The starting design is an antibody Fv modelled against a putative bacterial pterin-4-alpha-carbinolamine dehydratase, where it sits across helices and adjoining loops. Every structure and binding effect described here is predicted by computation, not measured.

Target sequence: MSDILSRDEIDDALGKLEGWHHFPDEPSIKKSFEFKSFVRAFGFMSQVALLAEKQNHHPDWSNSYNKLQISLSSHDVNAITTRDIRLATSIEKLPR

Starting design: VH: QITLKESGPTLVKPTQTLTLTCTFSGFPLNDVLVGVSWIRQPPGKALEWLASIYKFDSKRYNPSLKSRLTVTKDTSKNQVVLTMTNMDPVDTATYYCARRDEDWFDYWGQGTLVTVSS VL: DIQMTQSPSSLSTSVGDRVTITCRASQDIGGILAWYQQKPGKAPKLLIYDADDLESGVASRFSGSGSGTDFTFTISSLQPEDVATYFCQQGDSGSATFGQGTKLEIK

Backbone model:
């Protein structure tokens, strides 16, 4: 069922995930990325999409040219869960 | 080098409380995605996940058994303890301790058979 | 609760044969599925995680495929040491549910 993370668990996970942030009133973790080109940003997004589909967990995100913002949240429980941390961890393993 | 080992009674009478200890080595509980779990298997039947415990004492329980289960840990001893109340003959099973890495159980103890009978 | 249904319940075949075991989830689990081997008197051993990723140290004759609700486990060429019971397991949302198992024997 739900695997909702406590504040301590979120802080611990984010300490190991460089550049990911949790804002106090939002049930999400977020990171901004910047690439050398749109093609590189979109290629990265395509790899994230494959991870998301495999993990059955999908980001909220926006892209403008070479900039990408990724927000991860578990909407079914309106919270940050282990699913958000797992996807973030997998995203950080992708080549850029 | 990762090992887990179950210990506790092998015979329990109906209505009694079962307490099992898992002693593990070769890995720390230092990641929110890594836990120690209890899984049981009645003779000739499917595996059934019971509970998992994680770094900050976060716990997950099988919803169908949650009212009967308690899992605790002592990180100084590398031990995880399962308590299951009101045992019944249908609870006769091999009880396994396993490491849960993200969504999978990648290392298992040898298991301990617990028989519930008068 | 997510139900996992395996088929067949048992299978008897010859050394060298291709073996196929299927697993169906009662709802979409993406690729959050694992396959385990369990020999008599022993604990389960993880073979495949994330539906199609081979665990380290596992022989390459084992493979998995599928996503969503339908998953397949394959042994490309059955070996004598592969006699065992095989289980699938979903791990979605921090829970875990196992299939009932497929007992594999050699004729």
């Amino acid at each position: 069922m739900s695997d909702i993370l406590s504040r301590d668990e979120i802080d611990d996970a984010l300490g190991k995930l460089e550049g990911w942030h949790h804002f106090p009133d939002e049930p999400s973790i977020k990171k901004s990325f910047e690439f050398k080109s749109f093609v590189r940003a979109f290629g990265f997004m395509s790899q994230v999409a494959l991870l998301a589909e495999k993990q059955n967990h999908h980001p909220d995100w926006s892209n403008s040219y070479n900039k990408l913002q990724i927000s991860l949240s578990s909407h079914d429980v309106n919270a940050i869960t282990t699913r958000d941390i797992r996807l973030a961890t997998s995203i950080e393993k992708l080549p850029r | 080098q990762i090992t887990l080992k179950e210990s506790g009674p092998t015979l329990v009478k109906p209505t009694q409380t079962l307490t099992l200890t898992c002693t593990f080595s070769g890995f720390p509980l230092n990641d929110v995605l890594v836990g120690v779990s209890w899984i049981r298997q009645p003779p000739g039947k499917a595996l059934e996940w019971l509970a998992s415990i994680y770094k900050f004492d976060s716990k997950r329980y099988n919803p169908s058994l949650k009212s009967r289960l308690t899992v605790t840990k002592d990180t100084s001893k590398n031990q995880v303890v399962l308590t299951m109340t009101n045992m019944d003959p249908v609870d006769t099973a091999t009880y396994y301790c396993a490491r849960r890495d993200e969504d999978w159980f990648d290392y298992w103890g040898q298991g301990t058979l617990v028989t519930v009978s008068s | 609760d997510i139900q996992m249904t395996q088929s067949p319940s048992s299978l008897s075949t010859s050394v060298g044969d291709r073996v196929t075991i299927t697993c169906r989830a009662s709802q979409d689990i993406g690729g959050i599925l694992a396959w385990y081997q369990q020999k008599p008197g022993k604990a389960p051993k993880l073979l495949i995680y994330d539906a199609d990723d081979l665990e380290s140290g596992v022989a390459s004759r084992f493979s998995g495929s599928g996503s969503g609700t339908d998953f397949t486990f394959t042994i490309s060429s059955l070996q004598p040491e592969d006699v065992a019971t095989y289980f699938c397991q979903q791990g979605d949302s921090g829970s875990a549910t196992f299939g009932q198992g497929t007992k594999l024997e050699i004729k």

Numbering is sequential along each chain. Binder residues are marked heavy or light, and all others belong to the target.

Heavy-chain CDR-H2 lies against the target's acidic Asp3, Asp8, Glu9 and Asp12. Heavy Leu33 rests on Thr82, Ile85 and Arg86, while heavy Glu102, heavy Asp103 and light Asp50 form salt bridges with Arg86. Light Asp52 and light Asp53 pair with Lys54. Each variant is compared with the working design, the best so far.

## Light 28 and 93

True or false: light Asp28Ser with light Ser93Ile costs some predicted binding?

Result: True, predicted binding is lost. Light Asp28 hydrogen-bonds to Asn56 through its backbone, and light Ser93 only grazes Met1, Asp3 and Arg83. The variant cannot be placed reliably, and neither substitution can be singled out.

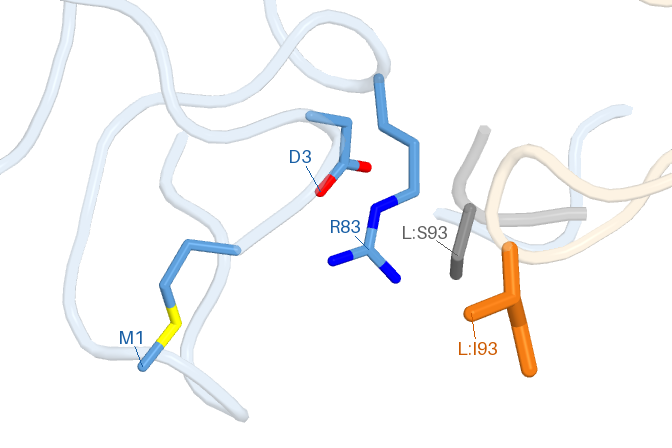
Light Ser93Ile, with the old side chain gray, the new one orange, and target Met1, Asp3 and Arg83 blue. Throughout, dashed lines are the polar contacts of just the one model drawn; the text counts only contacts that most of the models share.

## Heavy 54

Is heavy Tyr54Phe a favourable change for predicted binding?

Result: No, it is unfavourable. The substitution removes a hydroxyl from a ring with no stable target contact. The new pose is uncertain, and the contacts do not explain the loss.

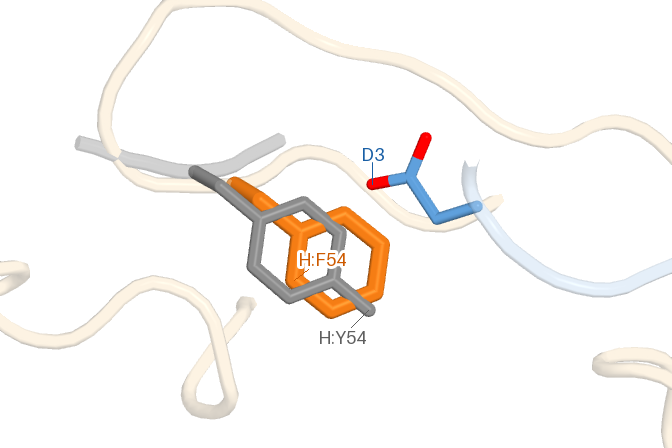
Heavy Tyr54Phe with target Asp3.

## Heavy 55

What is the predicted binding outcome of heavy Lys55His?

Result: A reduction. The lysine lies against Asp12 and forms a salt bridge with it, despite the like charge of nearby Lys16. The variant has no dependable pose, but a shorter, mostly neutral histidine probably gives up that bridge.

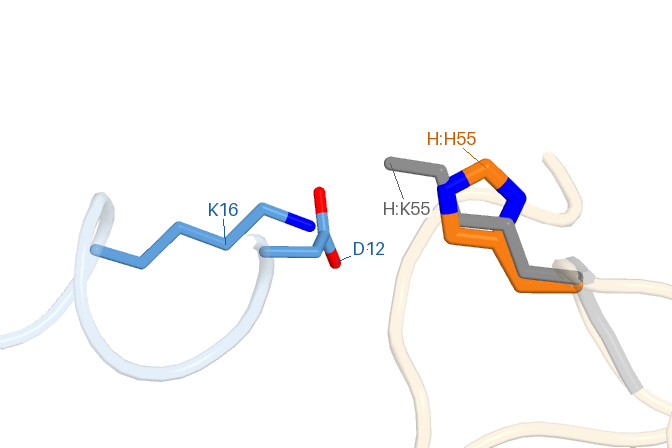
Heavy Lys55His with target Asp12 and Lys16.

## Heavy 56 and light 52

True or false: heavy Phe56His with light Asp52Tyr weakens modelled binding?

Result: True, by a large margin. Heavy Phe56 covers Asp8, Glu9 and Asp12, and light Asp52 pairs with Lys54. Poorer packing, the missing charge or both may be responsible, though no reliable complex emerges to show it.

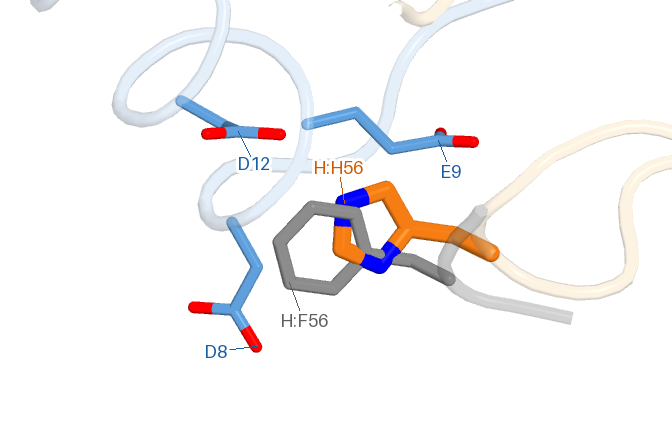
Heavy Phe56His with target Asp8, Glu9 and Asp12.

## Heavy 58

Could you say whether heavy Ser58Arg favours predicted binding?

Result: Yes, strongly. Serine offers a hydrogen bond to Glu9. Arginine stretches along Asp3, Leu5 and Glu9 and forms salt bridges with both acids, while heavy Arg60 gains its own bridge to Asp3. Length and positive charge appear to suit this acidic patch, and the variant becomes the working design.

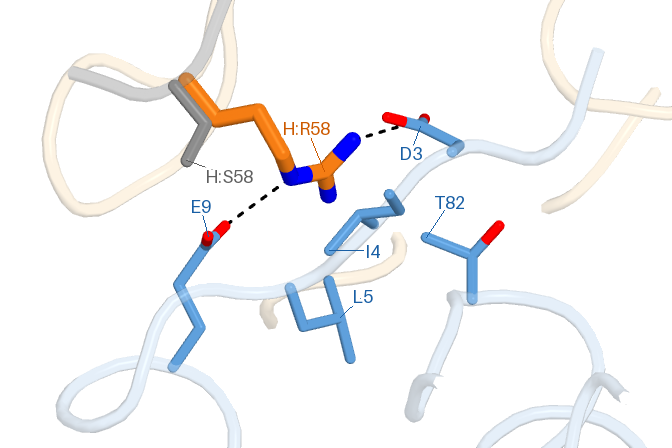
Heavy Ser58Arg with target Asp3, Leu5 and Glu9.

## Heavy 31 and 32

What happens to computed binding with heavy Asp31Pro and heavy Val32Asn?

Result: A large reduction. Heavy Asp31 only brushes Lys16, while heavy Val32 sits against Glu9 and Asp12. Proline may distort the loop, or asparagine may pack less well, but the variant's placement is too uncertain to tell.

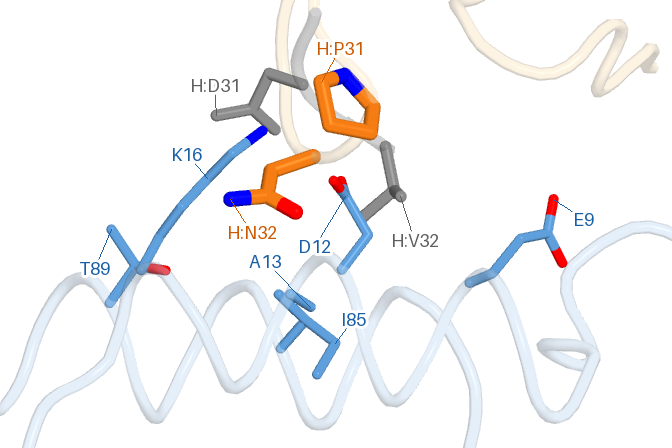
Heavy Asp31Pro and heavy Val32Asn with target Glu9, Asp12 and Lys16.

## Heavy 54 and light 92

True or false: heavy Tyr54Phe with light Asp92Tyr costs predicted binding?

Result: False; predicted binding improves, and both substitutions are carried forward. Either ring at heavy 54 scarcely reaches Asp3. Light Asp92 only skims Asn56 and Arg83, whereas the tyrosine packs against Asn56 and hydrogen-bonds to Arg83 through its backbone. Arg83 also gains a salt bridge with heavy Asp103 and a bond to the light Gly91 backbone. Since heavy Tyr54Phe alone was unfavourable earlier, light Tyr92 is the likelier source of the gain, though it is not tested alone.

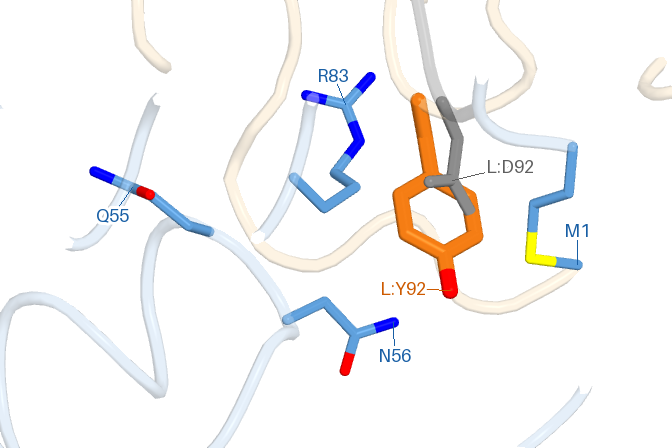
Light Asp92Tyr with target Asn56 and Arg83.

## Heavy 58 and 102

Is heavy Arg58Tyr with heavy Glu102His favourable for modelled binding?

Result: No, it is very unfavourable. Heavy Arg58 bridges to Asp3 and Glu9, and heavy Glu102 to Arg86. The variant has no trustworthy pose, plausibly because both charges are removed together.

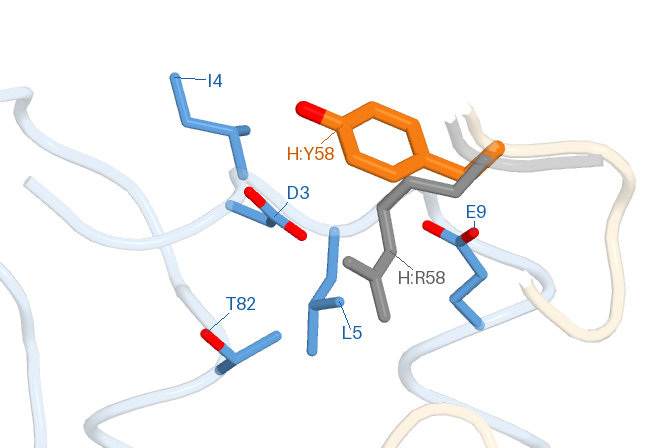
Heavy Arg58Tyr with target Asp3, Leu5 and Glu9.

## Heavy 58 and light 30

What is the predicted binding outcome of heavy Arg58Glu with light Gly30Ala?

Result: A large reduction, with no clear pose. Glutamate would probably repel Asp3 and Glu9, the arginine's partners. Alanine may also matter, since it adds a side chain where light Gly30 skirts Glu53, Lys54 and Asn56.

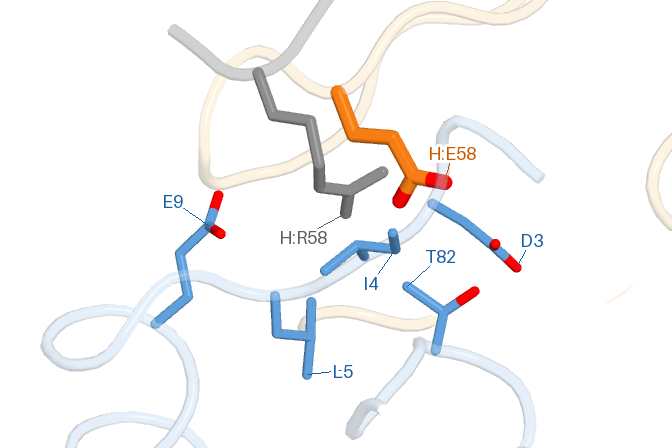
Heavy Arg58Glu with target Asp3, Leu5 and Glu9.

## Light 30

True or false: light Gly30Tyr weakens computed binding?

Result: True, greatly. The tyrosine packs against Asn56, which glycine hardly touches, but other contacts suffer. Light Gly31 loses its backbone-to-backbone bond with Lys54, light Ile32 leaves Gln55, and light Gly91 loses its bond to Arg83. The added bulk seems to keep the loop from seating closely.

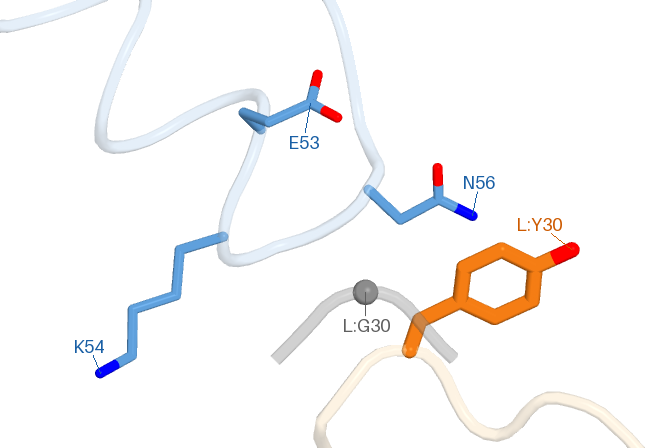
Light Gly30Tyr with target Glu53, Lys54 and Asn56.

## Light 93

Would you call light Ser93Gln favourable for predicted binding?

Result: No, it is unfavourable. In the working design, the serine just brushes Met1 and Ser2. Glutamine leans on Arg83, and light Tyr92 gains a hydrogen bond to Asn56. However, Arg83 loses its bridge to heavy Asp103 and its bonds to the light Gly91 and light Tyr92 backbones, which probably outweighs the additions.

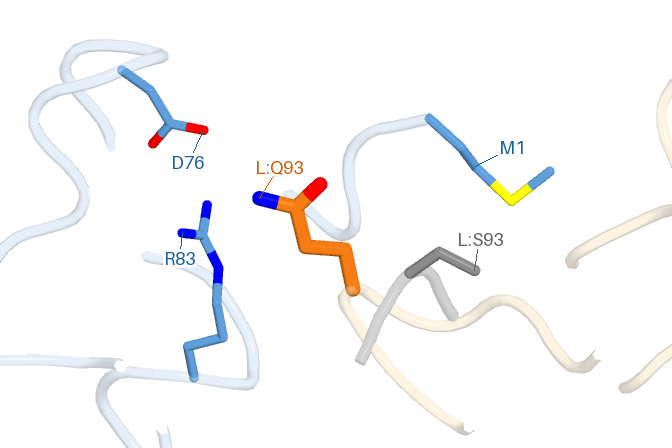
Light Ser93Gln with target Met1, Asp76 and Arg83.

## Heavy 56 and light 30

What do heavy Phe56His and light Gly30His do to modelled binding?

Result: They reduce it sharply. Heavy His56 keeps the phenylalanine's packing partners and adds a hydrogen bond to Asp12. Light His30 packs and hydrogen-bonds with Asn56, and light Tyr92 gains a backbone bond with Met1. Yet Arg86 loses heavy Leu33's packing and heavy Asp103's bridge, and heavy Arg58 leaves Leu5. The new bonds apparently cannot compensate, though either substitution could be the cause.

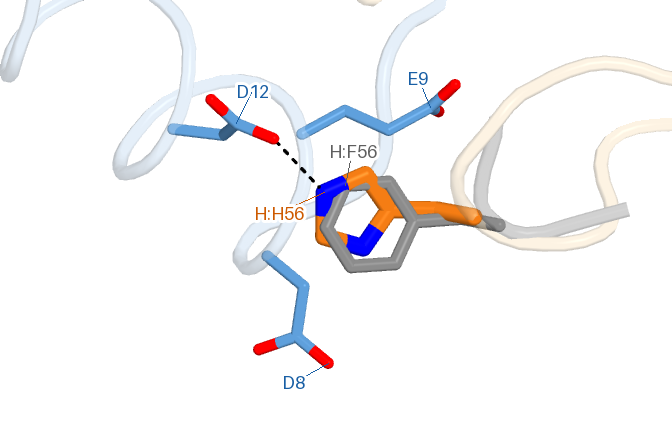
Heavy Phe56His with target Asp8, Glu9 and Asp12.

## Heavy 58 and light 30 revisited

True or false: heavy Arg58Leu with light Gly30Asp costs predicted binding?

Result: True, a great deal. Leucine cannot replace the arginine's bridges to Asp3 and Glu9, and aspartate would put a negative charge near Glu53, where glycine has none. Both are plausible causes, but the modelled pose is unreliable.

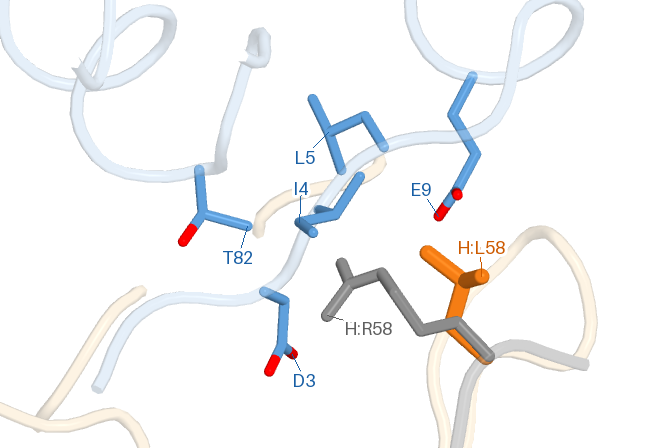
Heavy Arg58Leu, laid onto the earlier design's pose, with target Asp3, Leu5 and Glu9.

## Heavy 102

Is heavy Glu102Gln a favourable change for computed binding?

Result: It is neutral, neither favourable nor harmful. Glutamine still lies against Arg86 and replaces the salt bridge with a hydrogen bond. The charge may be dispensable because heavy Asp103 and light Asp50 also pair with Arg86. The working design keeps glutamate.

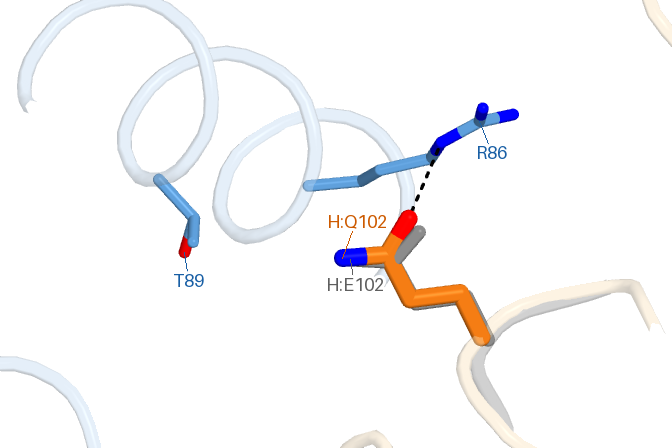
Heavy Glu102Gln with target Arg86 and Thr89.

## Heavy 32 and light 29

What is the predicted binding outcome of heavy Val32Ala with light Ile29Phe?

Result: A large reduction. Heavy Ala32 still meets Glu9 and Asp12 and adds a backbone bond to Asp12, while light Phe29 loses the isoleucine's faint contact with Asn56. Light Asp28 gains packing on Asn56, and the light Gly30 backbone bonds to Arg86. However, heavy Leu33 leaves Thr82 and Arg86, heavy Asn30 loses its backbone bond to Lys16, and heavy Asp31 approaches the like-charged Asp12. This suggests an unfavourable shift of CDR-H1, which cannot be assigned to either substitution alone.

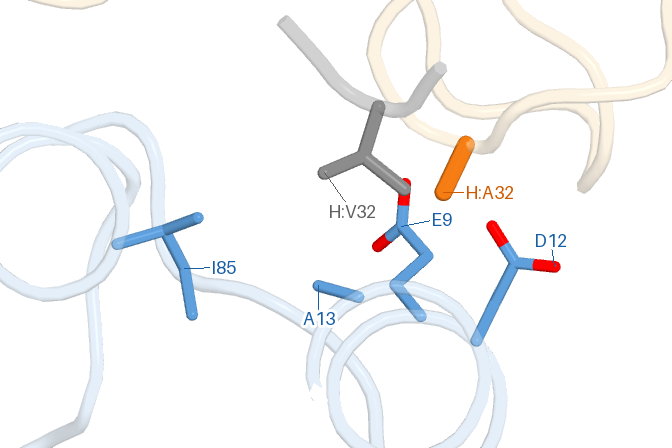
Heavy Val32Ala with target Glu9, Asp12, Ala13 and Ile85.

## Light 94

True or false: light Gly94Ser weakens modelled binding?

Result: False; modelled binding improves, and the serine joins the working design. Glycine only grazes Met1 and Arg83, whereas serine hydrogen-bonds to Asp3 and the Ser2 backbone. Heavy Phe54 and heavy Arg100 now pack against Met1, and heavy Asp103 bonds to its backbone. Securing the target's N-terminus seems to outweigh the loss of the light Gly91 and light Tyr92 backbone bonds to Arg83.

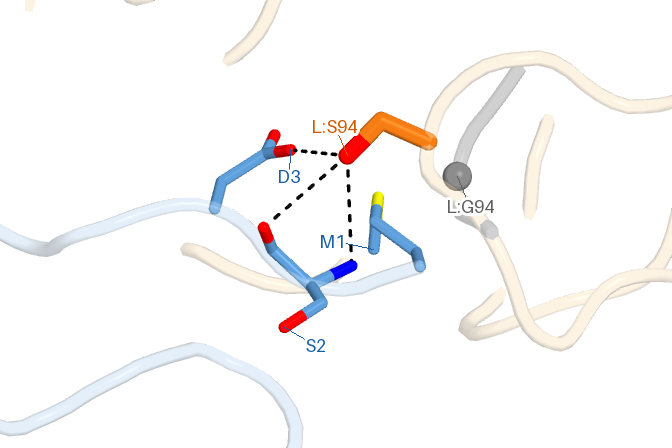
Light Gly94Ser with target Met1, Ser2 and Asp3.

## Light 32

Could you say whether light Ile32Val favours predicted binding?

Result: It is neutral. The smaller valine still rests on Gln55. Light Tyr92 gains hydrogen bonds with Ser2 and Asn56, while heavy Val32 loses its packing on Asp12. These changes appear to balance, and the working design keeps isoleucine.

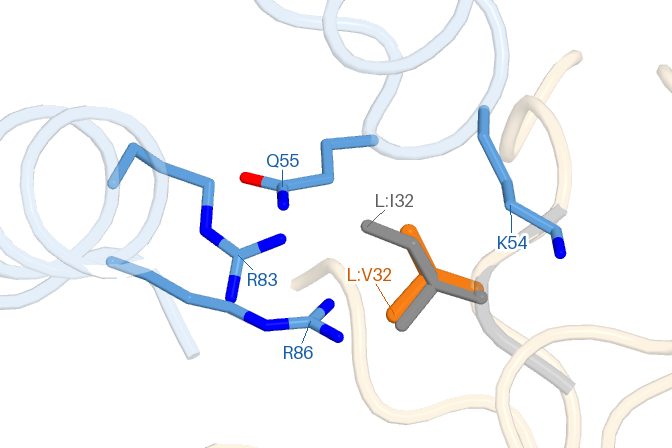
Light Ile32Val with target Lys54, Gln55, Arg83 and Arg86.

## What this target wants

The best design carries heavy Tyr54Phe, heavy Ser58Arg, light Asp92Tyr and light Gly94Ser. It is predicted to bind far better than the start, with a confidently modelled interface.

Final design: VH: QITLKESGPTLVKPTQTLTLTCTFSGFPLNDVLVGVSWIRQPPGKALEWLASIFKFDRKRYNPSLKSRLTVTKDTSKNQVVLTMTNMDPVDTATYYCARRDEDWFDYWGQGTLVTVSS VL: DIQMTQSPSSLSTSVGDRVTITCRASQDIGGILAWYQQKPGKAPKLLIYDADDLESGVASRFSGSGSGTDFTFTISSLQPEDVATYFCQQGYSSSATFGQGTKLEIK

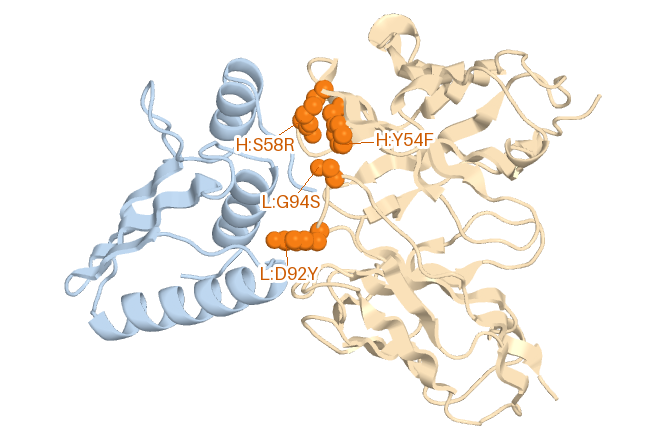
The whole final complex, with the target pale blue, the binder pale orange and the side chains that differ from the start as orange spheres.

The predictions favour long, positive side chains facing Asp3, Glu9 and Asp12: above all arginine at heavy 58, alongside heavy Lys55 and heavy Arg60. Acidic residues at heavy 103 and light 50, 52 and 53 meet the target's Lys54, Arg83 and Arg86, while heavy 102 accepts neutral glutamine.

Heavy Val32, heavy Leu33 and heavy Phe56 supply packing, as does isoleucine or valine at light 32. Near Asn56 and the N-terminus, the models favour tyrosine at light 92, tested together with heavy Phe54, and a small hydrogen-bonding serine at light 94.

The predictions argue against bulk at light 30, larger side chains at light 93, and giving up the positive charge at heavy 55 or 58, although some of that evidence comes from paired substitutions. They also caution against adding a local contact at the expense of established ones, particularly heavy Leu33's packing and light Gly31's backbone bond with Lys54.